The target is a bacterial DUF4440 domain-containing protein.

Target sequence: MLKQIFLPIFLLLFLACEPQNLPPDPAKLKQEIFDAEAAFAEMAAEKGIAEAFYTFAAEDAVIKRENDTLIMGRVAIRQYYSAPFYQSAKVEWKPDFIKVSTHGDLAYTYGKFTWSSQDSTGKVNKIKGVFHTVWQRQADGNWKYVWD

Starting minibinder sequence: MSKLSDEQIRALVALVEQDKAVILKQDKEQTSYRVTLDGKIYFAIRFADKSYYVWEKGQPIYVVADGKITLQKPDPGSR

This is the structural model for those sequences.
């Protein structure tokens, strides 16, 4: 069994290929999406919703808004959020559900959001709803949303 | 709620295009304006794609794009 004669040269070459042998840890993948949603919500709170939606968008991201309007691309999405309501109102959210593909390249979330705004009399108005978001891992390894 | 006519909205856009509005903020994607028409104050945003938002304080916006004027309200079903 001098099959160990084969070992030296091909094992070294196989060692160079070994880094990809293990499937991604499901718990780690879920944590990555939780962290992405948290960073997204934090940027919305600190820098505004327009900057957050622009920053976390994939280049070809799409959002669906009123009247079944599809807003396509990062620049159009930021333009949508430039309306004065989004400049003054605050939004908060957390994901209630996270699912990540086995290969760790796609994920979806849903959860509750709350918009808070203040009218000219100082009264606070709240709007609550549910978001549903698809995330895609980018070539650089970072998560961006592709649908919201 | 006050409703702007198409003629008023187009007049507001024309004032922006003629540089007869006060610039409030500008970057390479958009410029925000205060626009006076017939002694009353309005607001506008001019986007790089030559579309506009036009509104009166505290009112929903009018979107002016591709020769069309539409009213936009916040989407209550989305963040």
């Amino acid at each position: 069994m001098l099959k160990q004669i084969f070992l030296p040269i091909f094992l070294l070459l196989f060692l160079a290929c070994e880094p990809q042998n293990l499937p991604p840890d499901p718990a780690k993948l879920k944590q990555e999406i939780f962290d992405a949603e948290a960073a997204f919500a934090e940027m919305a709170a600190e820098k505004g919703i327009a900057e957050a939606f622009y920053t976390f968008a994939a280049e070809d991201a799409v959002i669906k808004r009123e009247n079944d309007t599809l807003i396509m691309g990062r620049v159009a999405i930021r333009q949508y959020y430039s309306a004065p309501f989004y400049q003054s109102a605050k939004v908060e959210w957390k994901p209630d559900f996270i699912k990540v593909s086995t290969h760790g390249d796609l994920a979806y979330t849903y959860g509750k959001f709350t918009w808070s705004s203040q009218d000219s009399t100082g009264k606070v108005n709240k709007i609550k709803g549910v978001f549903h978001t698809v995330w895609q891992r980018q070539a650089d390894g970072n998560w961006k949303y592709v649908w919201d | 709620m006050s409703k702007l006519s198409d003629e008023q909205i187009r007049a507001l856009v024309a004032l922006v295009e003629q540089d007869k509005a006060v610039i409030l903020k500008q970057d390479k994607e958009q410029t925000s304006y205060r626009v006076t028409l017939d002694g009353k104050i309005y607001f506008a945003i001019r986007f790089a794609d030559k579309s506009y938002y036009v509104w009166e304080k505290g009112q929903p916006i009018y979107v002016v794009a591709d020769g069309k004027i539409t009213l936009q309200k916040p989407d209550p079903g989305s963040r």

All structures and effects described here are computed predictions, and none has been tested by experiment.

## Mutant 1: M1->Q

M1->Q likely makes a better binder than the starting design. Neither side chain keeps a steady contact with the target from this N-terminal position, and a salt bridge between binder E29 and target R78 is lost, so the contacts do not explain the gain. This mutant becomes the reference, the best design so far, on which the next mutation is made.

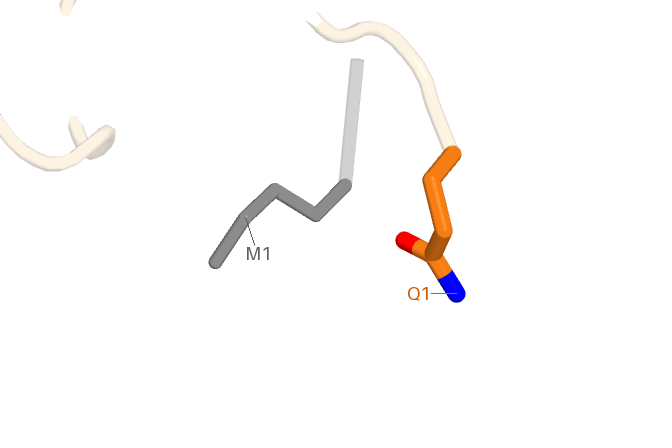
M1->Q with the old binder laid onto the new pose, the old side chain gray and the new one orange; target residues, blue in close-ups, are too distant to appear here. Here and below, any dashes link polar atoms that lie close in one sampled model; the description keeps to bonds found in a majority of the models.

## Mutant 2: D75->N

Once D75->N is introduced, the predicted interaction stays about the same. In its binder loop, D75 rests against target R65 and E66 and forms backbone-mediated hydrogen bonds with E66 and Y86. Asparagine only grazes E66, and some contact with target Y80 is lost elsewhere. However, binder P76 settles against target F85, W115 and I127, which may compensate. The reference keeps D75.

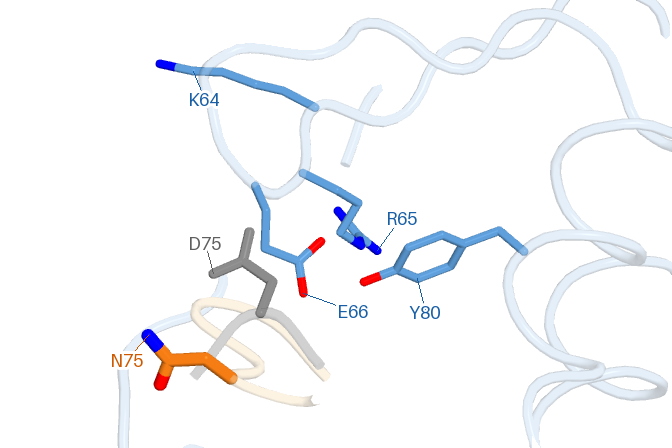
D75->N beside target K64, R65, E66 and Y80.

## Mutant 3: F47->Q

When it comes to F47->Q, predicted binding gets much worse. F47, on the binder's third strand, lies against Q79 and S82 in a helical part of the target. The mutant cannot be placed reliably on the target, so its contacts are unknown. A flexible, polar amide is plausibly a poor substitute for the flat, nonpolar ring. F47 stays.

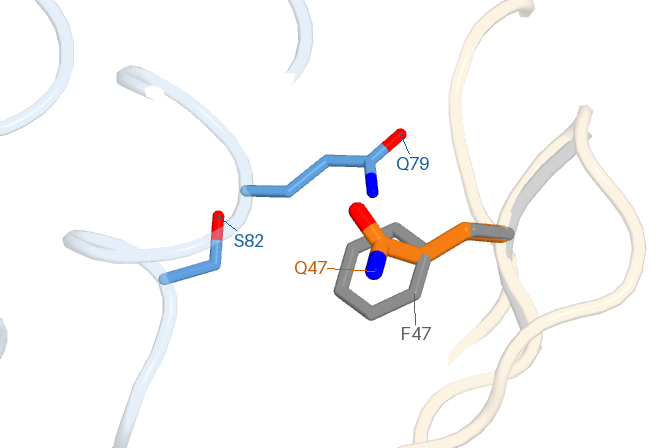
F47->Q laid onto the earlier design's pose, with target Q79 and S82.

## Mutant 4: F47->N

Grafting F47->N onto the reference is predicted to loosen its grip on the target sharply. Again, no dependable binding arrangement emerges. Asparagine is shorter than glutamine and also polar, so it probably cannot cover target Q79 and S82 as the ring does. The mutation is dropped.

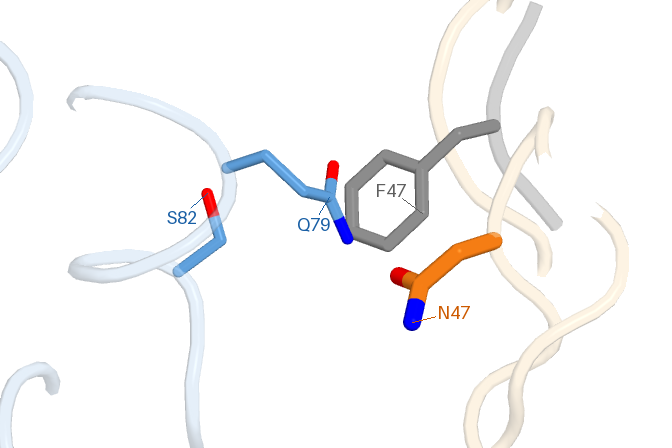
F47->N next to target Q79 and S82.

## Mutant 5: I61->A

Binding by the I61->A mutant is predicted to surpass that of the reference. This binder loop position touches target P84 with either side chain. Elsewhere, binder D27 gains a salt bridge to target R78 and binder Q30 leans against the same arginine, while binder Y53 loses a hydrogen bond to the backbone of target Y80. The smaller residue may let the binder seat itself better against R78. I61->A joins M1->Q in the reference.

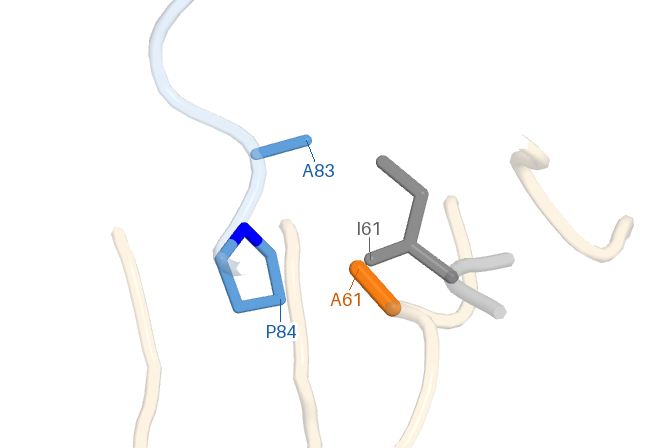
I61->A with target A83 and P84.

## Mutant 6: W55->Y

W55->Y likely gives a poorer binder than the reference. W55, on the binder's fourth strand, sits against target P84. Tyrosine keeps that contact and even adds a hydrogen bond to target Q87. Proline rings pair well with aromatic faces, and the broader face of tryptophan may be worth more than a hydrogen bond that must compete with water. W55 is retained.

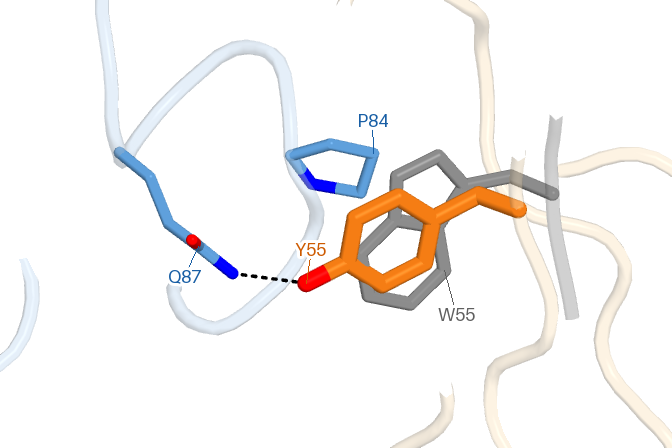
W55->Y near target P84 and Q87.

## Mutant 7: S78->Y

With S78->Y in place, the modelled interaction is about as strong as before. Serine, in the binder's C-terminal loop, touches target R65 and hydrogen-bonds through its backbone to W115. Tyrosine preserves both, reaches target K64 and E66, and bonds to the R65 backbone. Meanwhile, the backbone of binder D75 switches its hydrogen bond from target Y86 to E66, and binder R79 loses contact with target F40. Gains and losses seem to cancel, and S78 stays.

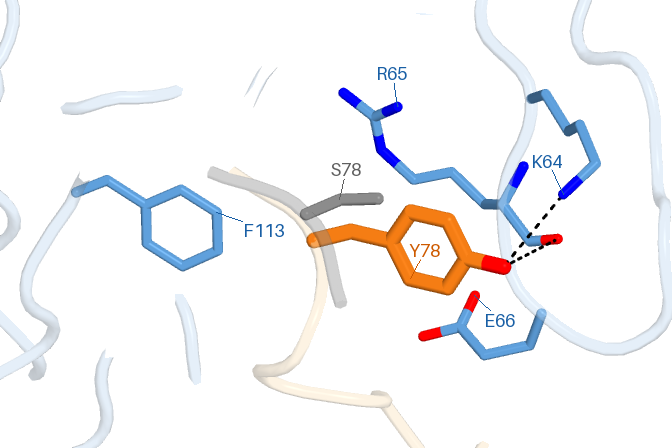
S78->Y among target K64, R65, E66 and F113.

## Mutant 8: W55->M

For W55->M, computed binding gets far worse. Methionine still reaches target P84, but binder Q30 comes away from target R78. Tryptophan thus leads tyrosine, with methionine last, an order that suggests P84 is best met by a large, rigid aromatic surface and that hydrophobicity alone is not enough. The reference is unchanged.

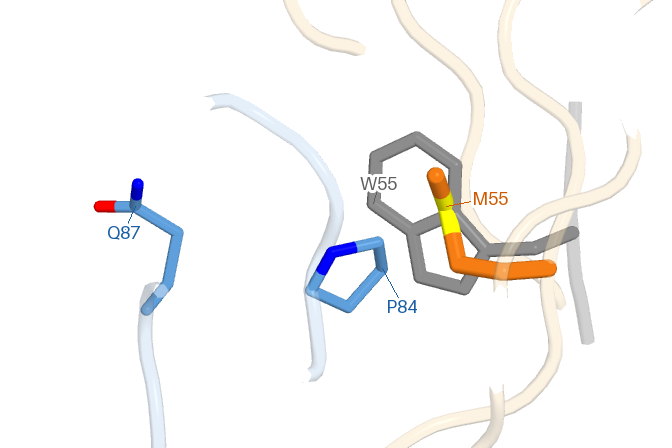
W55->M with target P84 and Q87.

## Mutant 9: F47->N

Placing F47->N on the current reference, which now carries A61, greatly weakens its predicted hold on the target. This time the contacts can be examined. Asparagine touches target Q79 but not S82, binder I45 also leaves S82, and binder D27 and Q30 let go of target R78. New contacts from binder D49 to target Q79 and from binder Y53 to target P84 apparently cannot make up for this. The ring may help position the surrounding interface, and F47 is kept.

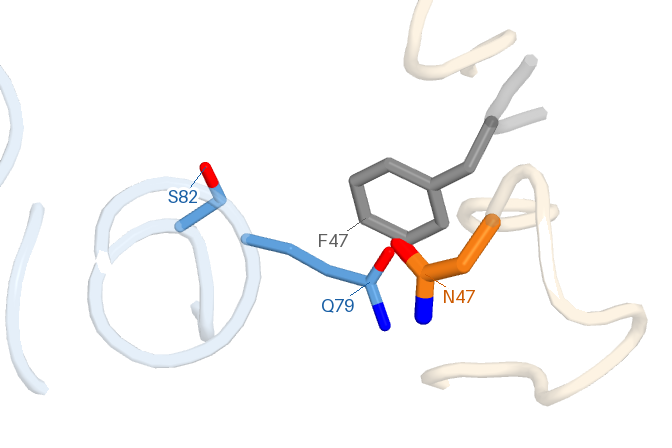
F47->N alongside target Q79 and S82.

## Mutant 10: D75->M

Binding by the D75->M mutant is expected to trail that of the reference. Methionine gives up aspartate's packing against target R65 and E66 and the hydrogen bond to Y86, leaving only a bond from its own backbone to E66. Since asparagine is tolerated in an earlier reference, the negative charge seems dispensable, and a short polar side chain may simply suit this loop better. D75 remains.

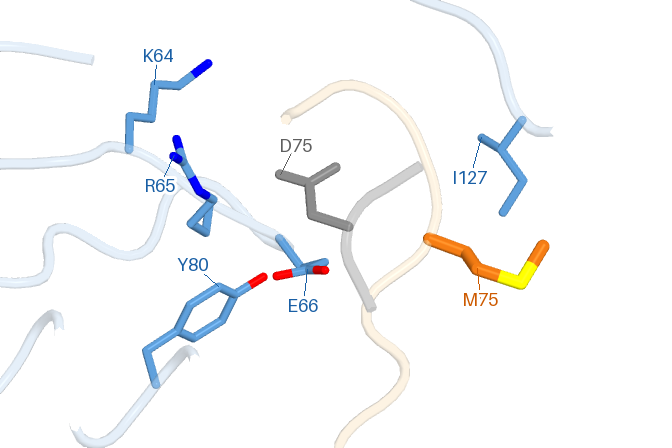
D75->M amid target K64, R65, E66, Y80 and I127.

## Mutant 11: F47->V

F47->V likely yields a much poorer binder than the reference, and no trustworthy complex is obtained. Valine is hydrophobic and well suited to strands, so polarity alone is unlikely to explain the earlier results here. It probably lacks the reach and flat surface that phenylalanine offers target Q79 and S82. The mutation is set aside.

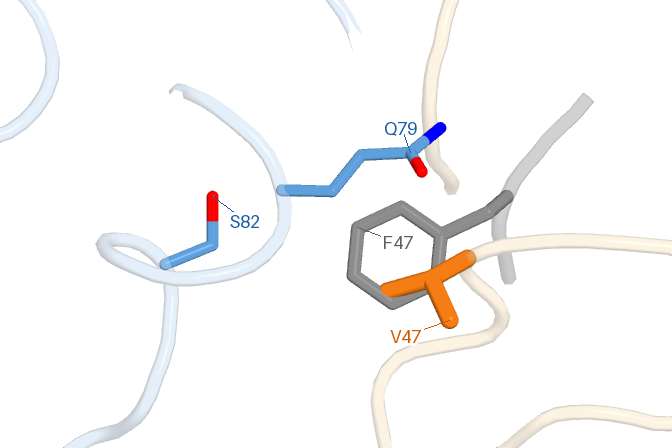
F47->V by target Q79 and S82.

## Mutant 12: R79->H

Once R79->H is made, the predicted interaction weakens. The binder's C-terminal arginine lies among target F40, F53, W93, F113 and F131, forms salt bridges with E37 and D148, and hydrogen-bonds to T133 and, through its backbone, Y81. Histidine keeps most of the aromatic neighbours and a hydrogen bond to D148, but loses the salt bridges and the links to F40, Y81 and T133. Binder D75 also loses its bond to target Y86. Shorter and mostly neutral, histidine seems unable to satisfy a pocket that is both aromatic and acidic. R79 stays.

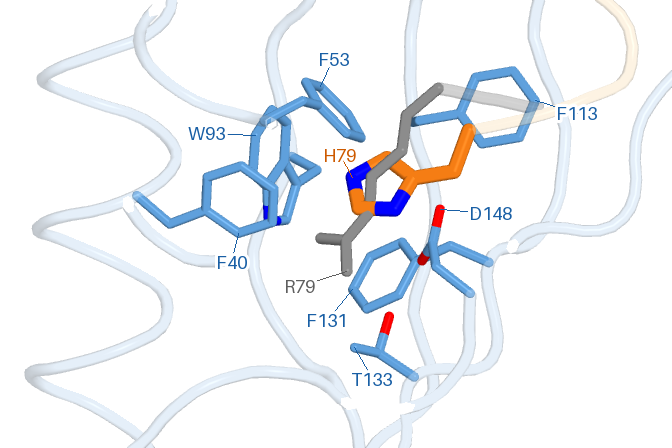
R79->H surrounded by target F40, F53, W93, F113, F131, T133 and D148.

## Mutant 13: A61->S

In the case of A61->S, predicted binding stays about where it is. Serine touches target P84 just as alanine does, and its hydroxyl finds no hydrogen-bond partner on the target. Taken with the comparison to isoleucine, this suggests that small size matters more than polarity here. The reference keeps A61.

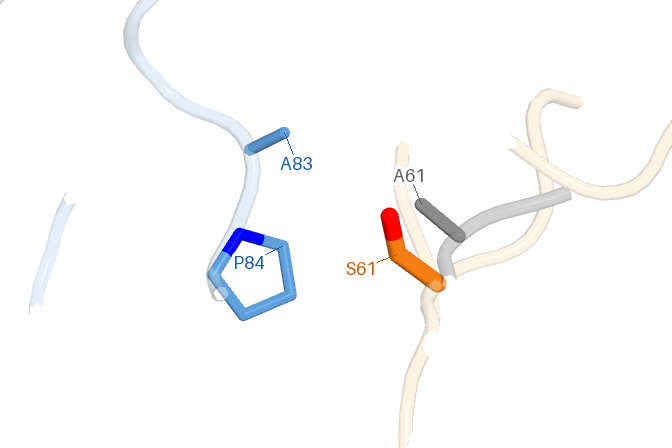
A61->S beside target A83 and P84.

## Mutant 14: F47->K

Adding F47->K to the reference is expected to loosen its grip severely. The mutant has no convincing placement on the target. Lysine has length but no flat face to lay against target Q79 and S82, and its positive charge may also be unwelcome near target R78. F47 is retained.

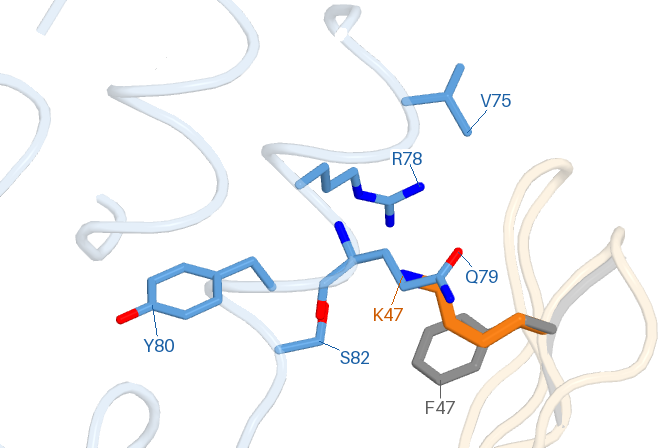
F47->K laid onto the earlier design's pose, with target V75, R78, Q79, Y80 and S82.

## Mutant 15: Q72->F

Predicted binding by the Q72->F mutant exceeds that of the reference. Glutamine at this binder loop position only brushes target Y80 and A83. Phenylalanine nestles against both and also reaches Y86. The tyrosine rings and alanine methyl group offer a largely nonpolar patch, and covering it with an aromatic ring probably accounts for the gain. Q72->F is carried into the reference.

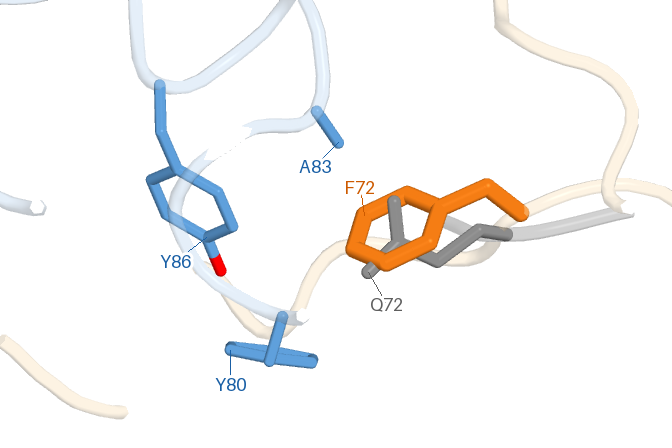
Q72->F with target Y80, A83 and Y86.

## Mutant 16: G77->F

G77->F likely leaves the binder on par with the reference. Despite its bulk, phenylalanine in this loop makes only the same glancing contact with target F113 and V130 as glycine, while binder P76 loses touch with target I127. An added ring seems to bring little unless it has a surface to lie against. G77 stays.

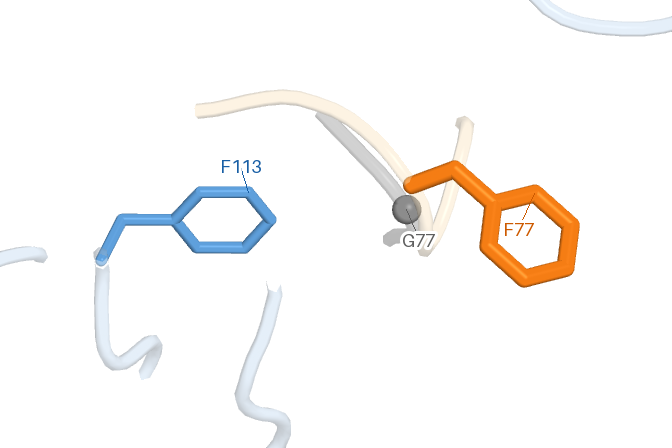
G77->F near target F113.

## What the predictions favor

The best design overall is M1->Q/I61->A/Q72->F, which is predicted to bind far better than the starting design and has a confidently modelled interface.

Final sequence: QSKLSDEQIRALVALVEQDKAVILKQDKEQTSYRVTLDGKIYFAIRFADKSYYVWEKGQPAYVVADGKITLFKPDPGSR

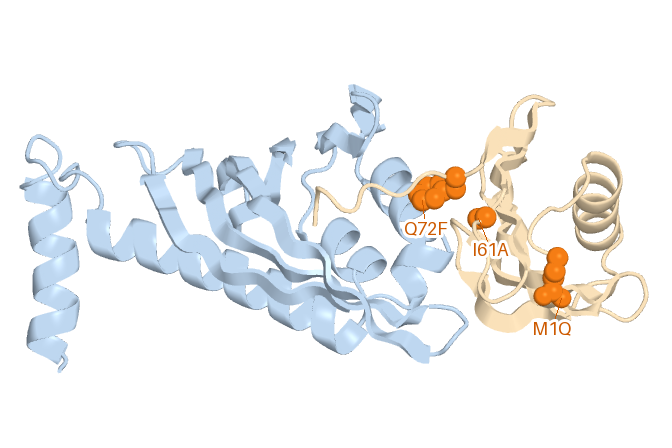
The whole final complex, with the target pale blue, the binder pale orange and the side chains that differ from the start as orange spheres.

Along the target's mostly helical stretch from Q79 to Y86, the predictions favor aromatic side chains on the binder: F47 against Q79 and S82, W55 against P84, and F72 against Y80, A83 and Y86. They prefer a small residue, alanine or serine, at binder position 61. At the C-terminus they favor arginine, whose length and charge suit the aromatic pocket containing target E37 and D148. Binder D27 and E29 form salt bridges with target R78 in the final model, and binder I45 and Y53 flank target S82, although no mutant tests these positions.

The changes to avoid, by these predictions, are above all the loss of the ring at binder position 47 or 55. Tyrosine at 55, histidine at 79 and methionine in place of a short polar residue at 75 are also disfavored. Extra aromatic bulk at 77 or 78 is tolerated but brings no expected gain in binding.